A binder for this site on HapK, a bacterial REDY-like protein, had to meet two kinds of chemistry. A helical patch offered flexible methionines and a phenylalanine among very small residues, while a neighbouring loop presented a charged lysine, a glutamine and exposed backbone. The binder was a nanobody, numbered here sequentially along its chain rather than by an antibody scheme. Every structure and outcome below was computed, and nothing was measured.

Target sequence: MQTPPNLFILYTLKQGVSPQAFEDWVITTDQPAMRSLARVQSFRTYRAERLLMGEGAPGISYIEAFAIPDLEGFTAEDMAGETVQSIMGAFMGFADAPQFIVVSEIK

Starting nanobody: QVQLVESGGGLVQAGGSLRLSCAASGSISGAYVMGWYRQAPGKQRELVAAIDNGGSINYADSVKGRFTISRDNAKNTVYLQMNSLKPGDTAVYYCNLEQFGNLNLYDYWGQGTQVTVSS

Folding the sequences together gives this model.
Amino acid sequence: MQTPPNLFILYTLKQGVSPQAFEDWVITTDQPAMRSLARVQSFRTYRAERLLMGEGAPGISYIEAFAIPDLEGFTAEDMAGETVQSIMGAFMGFADAPQFIVVSEIK
Amino acid sequence: QVQLVESGGGLVQAGGSLRLSCAASGSISGAYVMGWYRQAPGKQRELVAAIDNGGSINYADSVKGRFTISRDNAKNTVYLQMNSLKPGDTAVYYCNLEQFGNLNLYDYWGQGTQVTVSS
Repeated sequence: MQTPPNLFILYTLKQGVSPQAFEDWVITTDQPAMRSLARVQSFRTYRAERLLMGEGAPGISYIEAFAIPDLEGFTAEDMAGETVQSIMGAFMGFADAPQFIVVSEIK
Repeated sequence: QVQLVESGGGLVQAGGSLRLSCAASGSISGAYVMGWYRQAPGKQRELVAAIDNGGSINYADSVKGRFTISRDNAKNTVYLQMNSLKPGDTAVYYCNLEQFGNLNLYDYWGQGTQVTVSS
């Protein structure tokens, strides 16, 4: 059984940043590091390919989905920790205006 | 608060070099990235180069091999060595510091320094 995602991160890349360099970092560094945290039950990164309907490009380039049931504990302990601090430092070099959105599934 | 002061801009002939400096002062803690952006008239501001706490560096494709970013941690200063300058490098160059701390993302900008590359 998989816990549904409860944290989404939406963003574009900074102008001039290579998408290939970012995605390499995601696979080699971001995902392994974040997935190593006990409170992180799942973490997936999606590239926004295109709009299904309408013209133009999507307003965002990437979507991240985390399942972190204990967000209070994550915020109090993990976010100040070495792993999250290191990842945030690198992420800020790639991402432009990221939004960190806590969600609840409507059932 | 963080304050950023750029210096080193100016007029240079194509093929020449310039070195930009950005000194950071104030409360700098936690994870942060310092870097250089540029904006030419009528264009969006774009990343040129960035360096994080751990020394990891990211360059825009258009400047790879010509520009080098470096950091002097003792002085809280980053440098951009710009070699083999082209007229297309003409822009206002801005120093930036992005900081993650206290559950917030903070974004600080310098005033900008003009770089003009003549033919």

In the starting model, the binder's CDR3 loop lay against the target's methionines, CDR1 touched the helix around target Gln85 and Gly89, and framework residues met the target loop from Lys14 to Gly16. Each step mutated the baseline, meaning the best design up to that point, and was compared with it.

## Step 1: Glu98 to Trp

The predicted change in binding for Glu98 to Trp was a decrease. This CDR3 glutamate had formed a salt bridge with target Lys14 and rested against target Met92. With tryptophan, the binder could not be placed reliably, perhaps because a bulky ring was a poor partner for the lysine. Glu98 stayed.

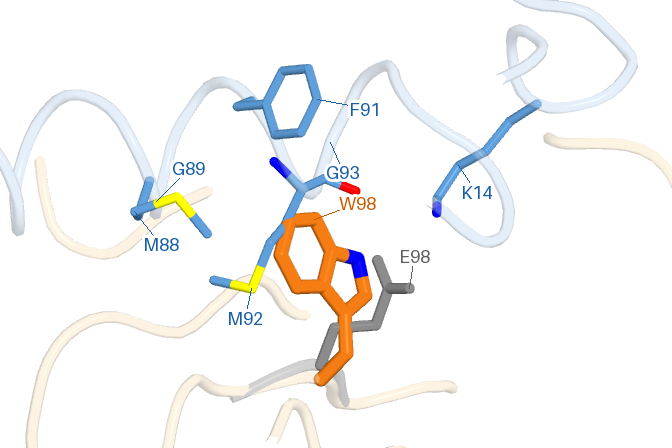
Glu98 to Trp, overlaid on the earlier pose near target Lys14 and Met92, with the old side chain gray, the new one orange and target residues blue. Each close-up shows one of several predicted models, with close polar atoms joined by dashes; the text goes by what most predictions agree on, which may be fewer bonds.

## Step 2: Asn53 to Ser and Asn58 to Val

According to the prediction, Asn53 to Ser with Asn58 to Val, both in CDR2, made the binder better at holding the target. Position 53 made no lasting contact in either form. Asn58 had only grazed target Val17, Gly93 and Phe94, whereas valine settled against Phe94. Binder Asp52 gained a hydrogen bond to the backbone of target Ala90, while binder Val33 lost target Gly89 and Gly93, and binder Glu98 lost target Met92. Nonpolar packing by valine was a plausible cause, but neither mutation was tried alone. Both entered the baseline.

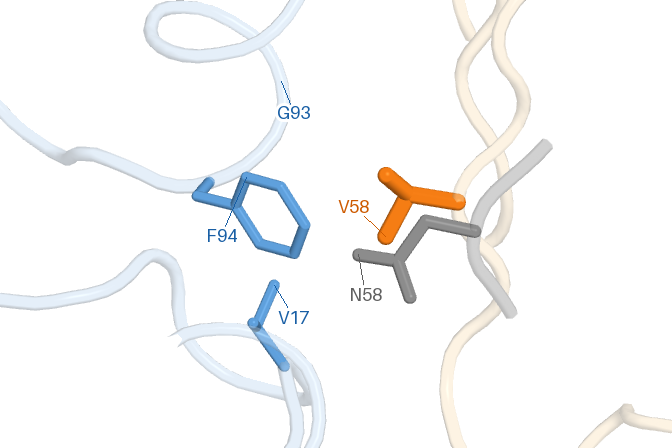
Asn58 to Val beside target Val17, Gly93 and Phe94.

## Step 3: Leu105 to Ile

With Leu105 to Ile, the modelled interface was likely far better than the baseline's. In the baseline, this CDR3 leucine had leaned on the target's Phe100. Isoleucine instead met target Met88 and Met92, and binder Leu103 picked up contact with target Met79. The two side chains are equal in size, so branching nearer the backbone apparently suited the methionine surface. The mutation was kept.

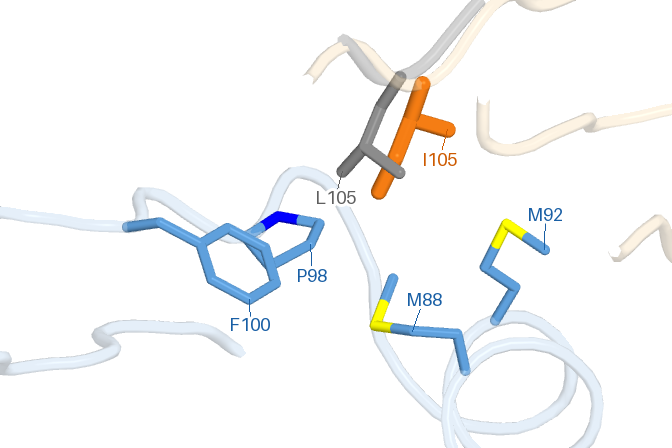
Leu105 to Ile among target Met88, Met92, Pro98 and Phe100.

## Step 4: Ser56 to Thr

For Ser56 to Thr, computed binding increased. The CDR2 serine had only brushed target Ala90. Threonine packed against it, and binder Val58 now reached target Val17 as well. The added methyl group probably filled a small gap beside the alanine. Thr56 was carried forward.

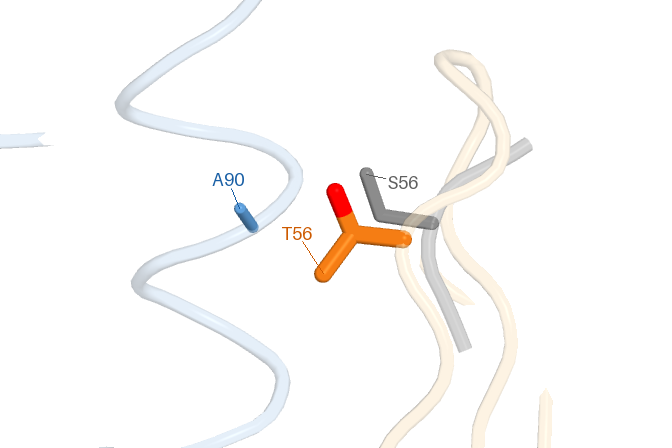
Ser56 to Thr next to target Ala90.

## Step 5: Tyr32 to Asn

Tyr32 to Asn was predicted to leave the binder no better or worse at holding the target. Both residues at this CDR1 position merely skimmed target Gly89 and Met92, suggesting that the ring had contributed little. The baseline kept tyrosine.

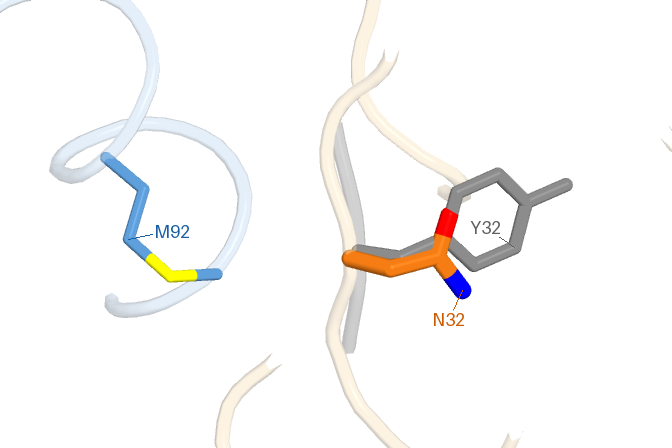
Tyr32 to Asn near target Met92.

## Step 6: Asn104 to Arg

The modelled interface with Asn104 to Arg was likely on a par with the baseline's. Although it sat in CDR3 between two contacting residues, position 104 engaged the target in neither form, so the new charge seemed to find no partner. The mutation was not adopted.

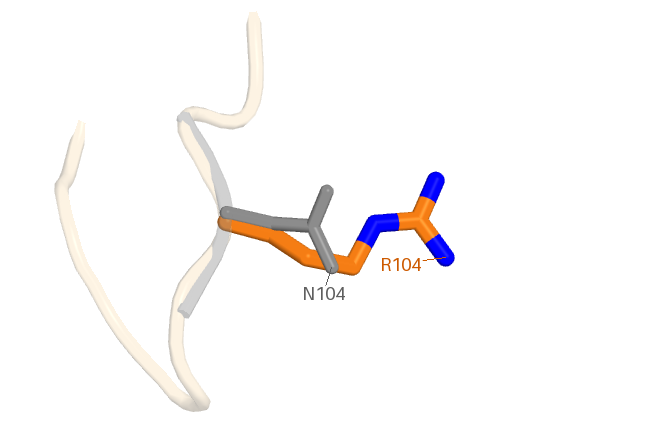
Asn104 to Arg, with no target residue close enough to draw.

## Step 7: Leu103 to Ile

Leu103 to Ile brought a large decrease in predicted binding. The CDR3 leucine had lain against target Thr75 and Met79, and isoleucine held neither. A new backbone hydrogen bond between binder Asp61 and target Gly16 did not compensate. The swap that had helped at position 105 probably put the bulk too near the backbone to reach the helix here. Leu103 remained.

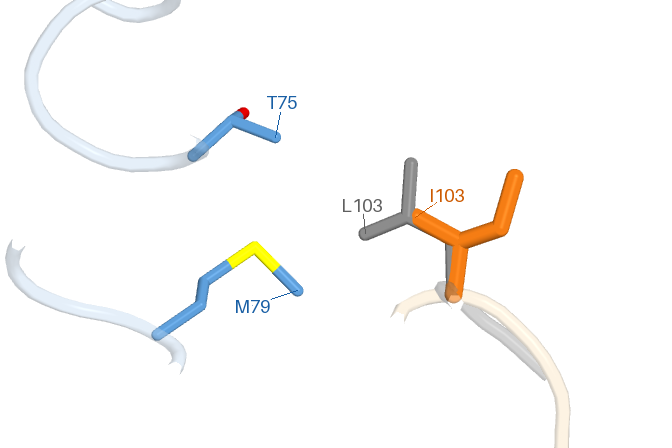
Leu103 to Ile beside target Thr75 and Met79.

## Step 8: Val58 to Phe

According to the prediction, Val58 to Phe made the binder worse at holding the target. The ring kept target Phe94 and added Ala90 and Gly93, but gave up Val17. Binder Asp52 and Thr56 both lost their packing on target Ala90, which suggested that the larger residue crowded its CDR2 neighbours. Valine was retained.

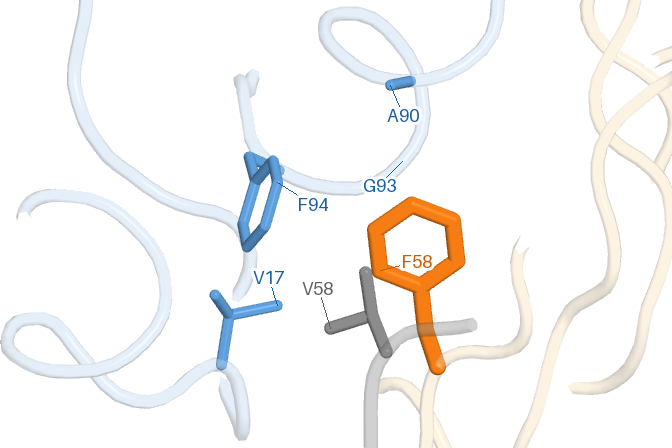
Val58 to Phe among target Val17, Ala90, Gly93 and Phe94.

## Step 9: Gly30 to Ser and Ile105 to Leu

With Gly30 to Ser and Ile105 to Leu, the computed interface was likely far worse than the baseline's. In CDR1, serine turned a glancing contact with target Gln85 into a hydrogen bond. Leucine kept target Met92 but traded Met88 for Pro98. Step 3 pointed to the loss of isoleucine as the likelier cause, though the serine's own effect was unknown. Neither was kept.

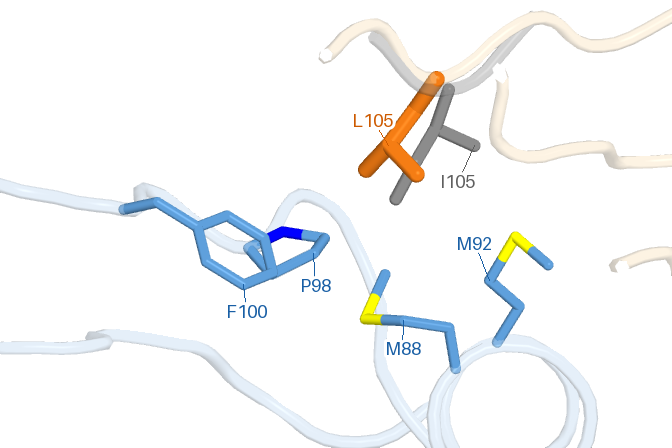
Ile105 to Leu among target Met88, Met92, Pro98 and Phe100.

## Step 10: Tyr32 to Asn and Asn104 to Arg

Combining Tyr32 to Asn with Asn104 to Arg produced essentially no change in predicted binding. Position 32 still only grazed target Gly89 and Met92, and position 104 stayed unengaged, as in the single mutations. The baseline stood.

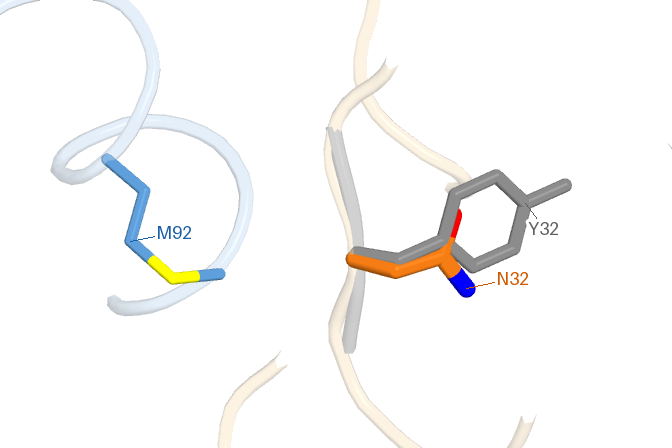
Tyr32 to Asn in the double mutant, near target Met92.

## Step 11: Glu98 to Phe

Glu98 to Phe was predicted to make the binder far worse at holding the target. It removed the salt bridge to target Lys14, and no dependable bound arrangement emerged. As with tryptophan, a large aromatic group seemed ill suited to facing a charged amine. Glutamate stayed.

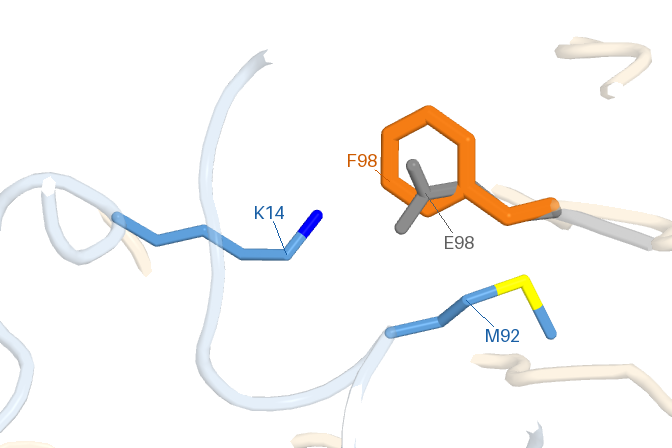
Glu98 to Phe, overlaid on the earlier pose beside target Lys14 and Met92.

## Step 12: Ile105 to Gly

The modelled interface for Ile105 to Gly was likely much poorer than the baseline's. Glycine left no side chain to cover target Met88 and Met92, and the binder's placement became uncertain. Lost packing and a more flexible CDR3 could both have contributed. Ile105 was retained.

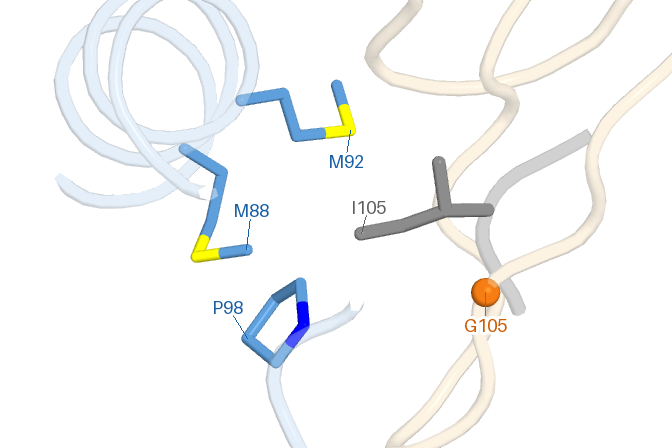
Ile105 to Gly near target Met88, Met92 and Pro98.

## Step 13: Phe100 to Ile and Leu103 to Asn

Computed binding fell sharply for Phe100 to Ile with Leu103 to Asn. The binder's Phe100 had spanned target Met79, Gln85, Met88 and Met92, but isoleucine reached only Met88 and Met92. Asparagine lost the hold on target Thr75 and Met79, and binder Ile105 slipped off Met88. The nonpolar CDR3 cluster appeared to have loosened, although the two effects could not be separated. Both mutations were dropped.

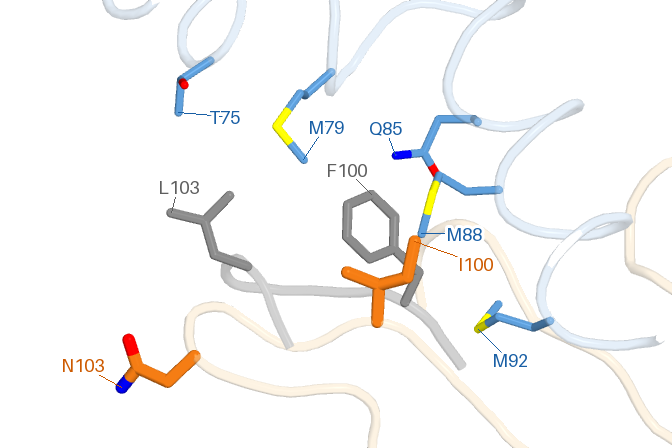
Phe100 to Ile and Leu103 to Asn with target Thr75, Met79, Gln85, Met88 and Met92.

## Step 14: Asp107 to Ala

By the prediction, Asp107 to Ala left the binder holding the target about as well as before. Neither residue at this late CDR3 position made a persistent contact, so its charge appeared dispensable to the interface. The baseline was unchanged.

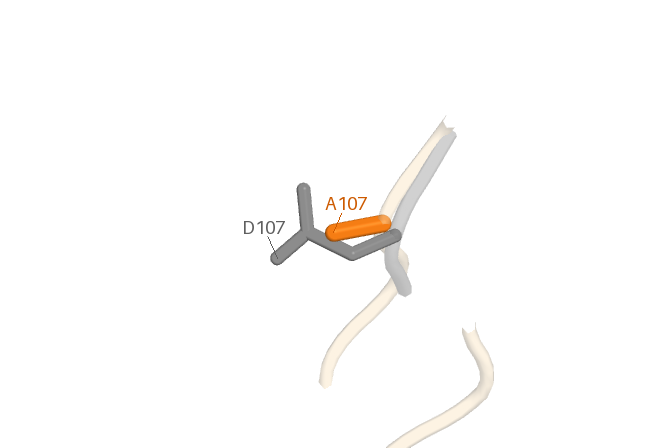
Asp107 to Ala, with no target residue near enough to show.

## Step 15: Val58 to Gln

With Val58 to Gln, the predicted interface was likely far worse than the baseline's. Glutamine still met target Phe94 but lost Val17, and binder Thr56 came away from target Ala90. Together with step 8, this suggested a space suited to a compact nonpolar side chain. Val58 stayed.

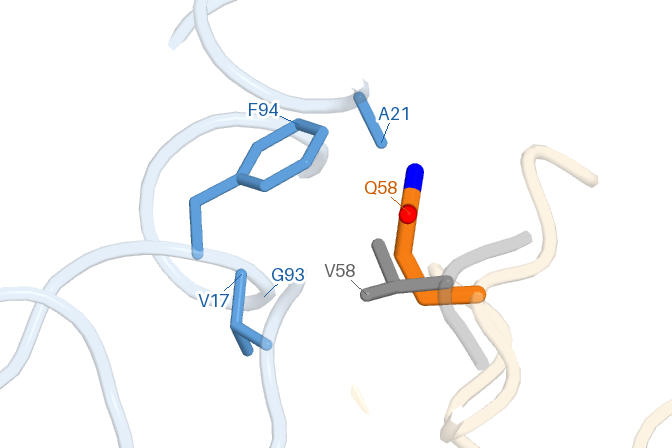
Val58 to Gln among target Val17, Ala21, Gly93 and Phe94.

## Step 16: Asp52 to Thr and Phe100 to Trp

The predicted change in binding for Asp52 to Thr with Phe100 to Trp was a large decrease. In CDR2, Asp52 had rested on target Gly89 and Ala90 and hydrogen-bonded to the latter's backbone, while binder Phe100 had covered the methionine patch. The variant gave no trustworthy pose. A lost hydrogen bond, an oversized ring or both could have been responsible, and neither mutation was kept.

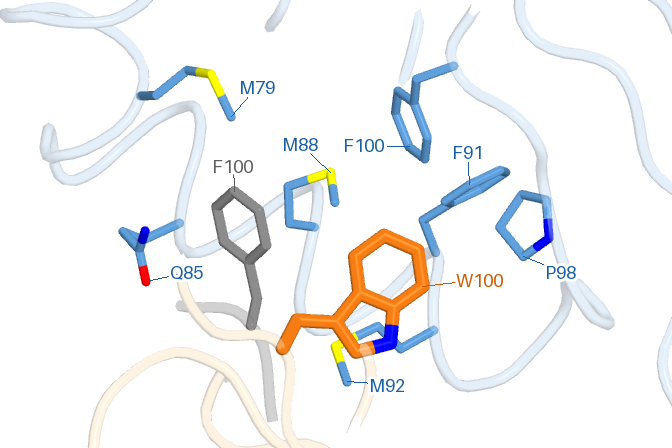
Binder Phe100 to Trp amid target residues including Met79, Gln85, Met88 and Met92.

## Step 17: Ser29 to Phe and Asn104 to Arg

According to the prediction, Ser29 to Phe with Asn104 to Arg made the binder much worse at holding the target. Arg104 alone had been neutral, which implicated the CDR1 phenylalanine. Neither position touched the target steadily before or after, so the contacts did not explain the result. The pair was discarded.

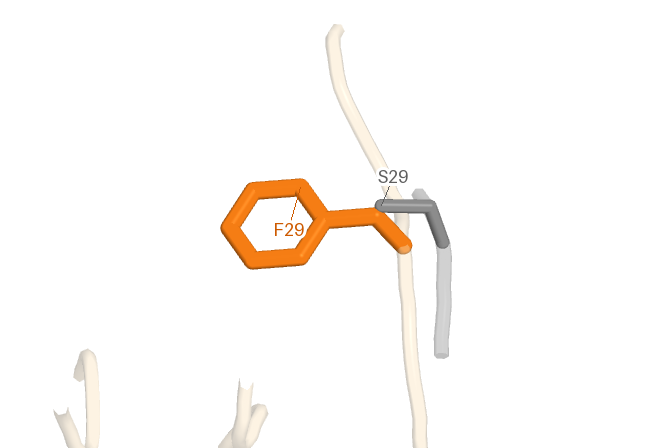
Ser29 to Phe, with no target residue within drawing distance.

## Step 18: Glu98 to Gln

The computed interface with Glu98 to Gln was likely equal to the baseline's. A hydrogen bond to target Lys14 replaced the salt bridge. Set against the aromatic variants, this implied that a polar partner of similar size mattered more than a negative charge. The baseline kept Glu98.

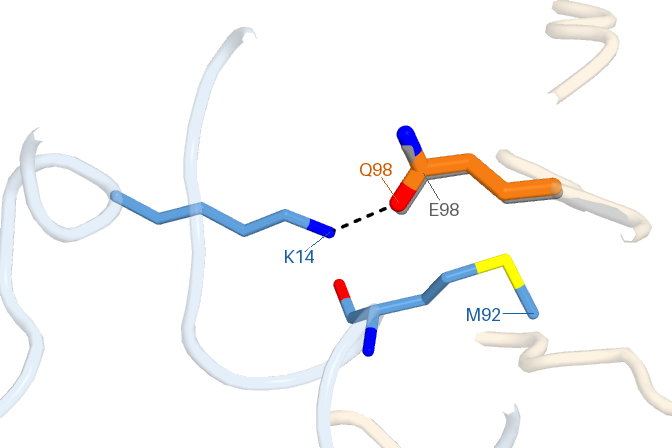
Glu98 to Gln beside target Lys14 and Met92.

## The resulting design

The best design was the one reached in step 4, carrying Asn53 to Ser, Ser56 to Thr, Asn58 to Val and Leu105 to Ile. It was predicted to bind far better than the starting nanobody, and its interface was modelled with confidence.

Final nanobody: QVQLVESGGGLVQAGGSLRLSCAASGSISGAYVMGWYRQAPGKQRELVAAIDSGGTIVYADSVKGRFTISRDNAKNTVYLQMNSLKPGDTAVYYCNLEQFGNLNIYDYWGQGTQVTVSS

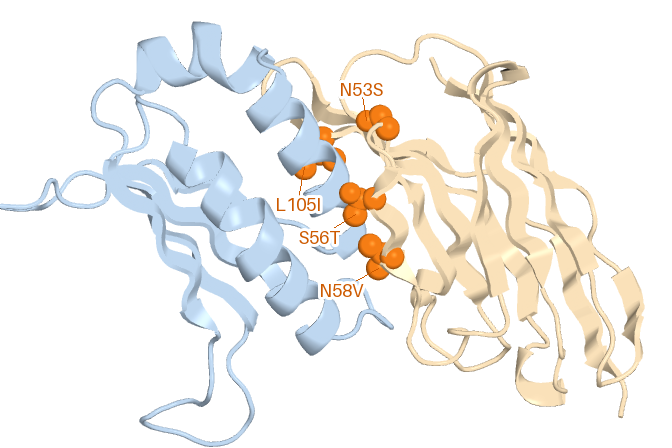
The whole final complex, with the target pale blue, the binder pale orange and side chains that differ from the start as orange spheres.

## What the predictions favored

Over target Met79, Met88 and Met92, the predictions favored a nonpolar CDR3 cluster of precise shape: phenylalanine at binder position 100, leucine at 103 and isoleucine at 105. Opposite target Lys14, they favored glutamate or glutamine at 98. In CDR2 they preferred compact residues, with Val58 bridging target Val17 and Phe94, and Thr56 joining Asp52 on target Ala90. The final model also retained hydrogen bonds from binder Tyr37 to target Lys14, and from the backbones of binder Ala31 and Leu47 to target Gln85 and Gln15, though those positions were never varied.

The mutations tried at binder positions 32, 104 and 107 made little predicted difference. The changes to avoid were aromatic rings at 98, bulky or long polar side chains at 58, glycine at 105 and probably phenylalanine at 29. Even exchanging leucine and isoleucine at 103 or 105 carried a large predicted cost, so nonpolar character alone was not enough on the methionine patch.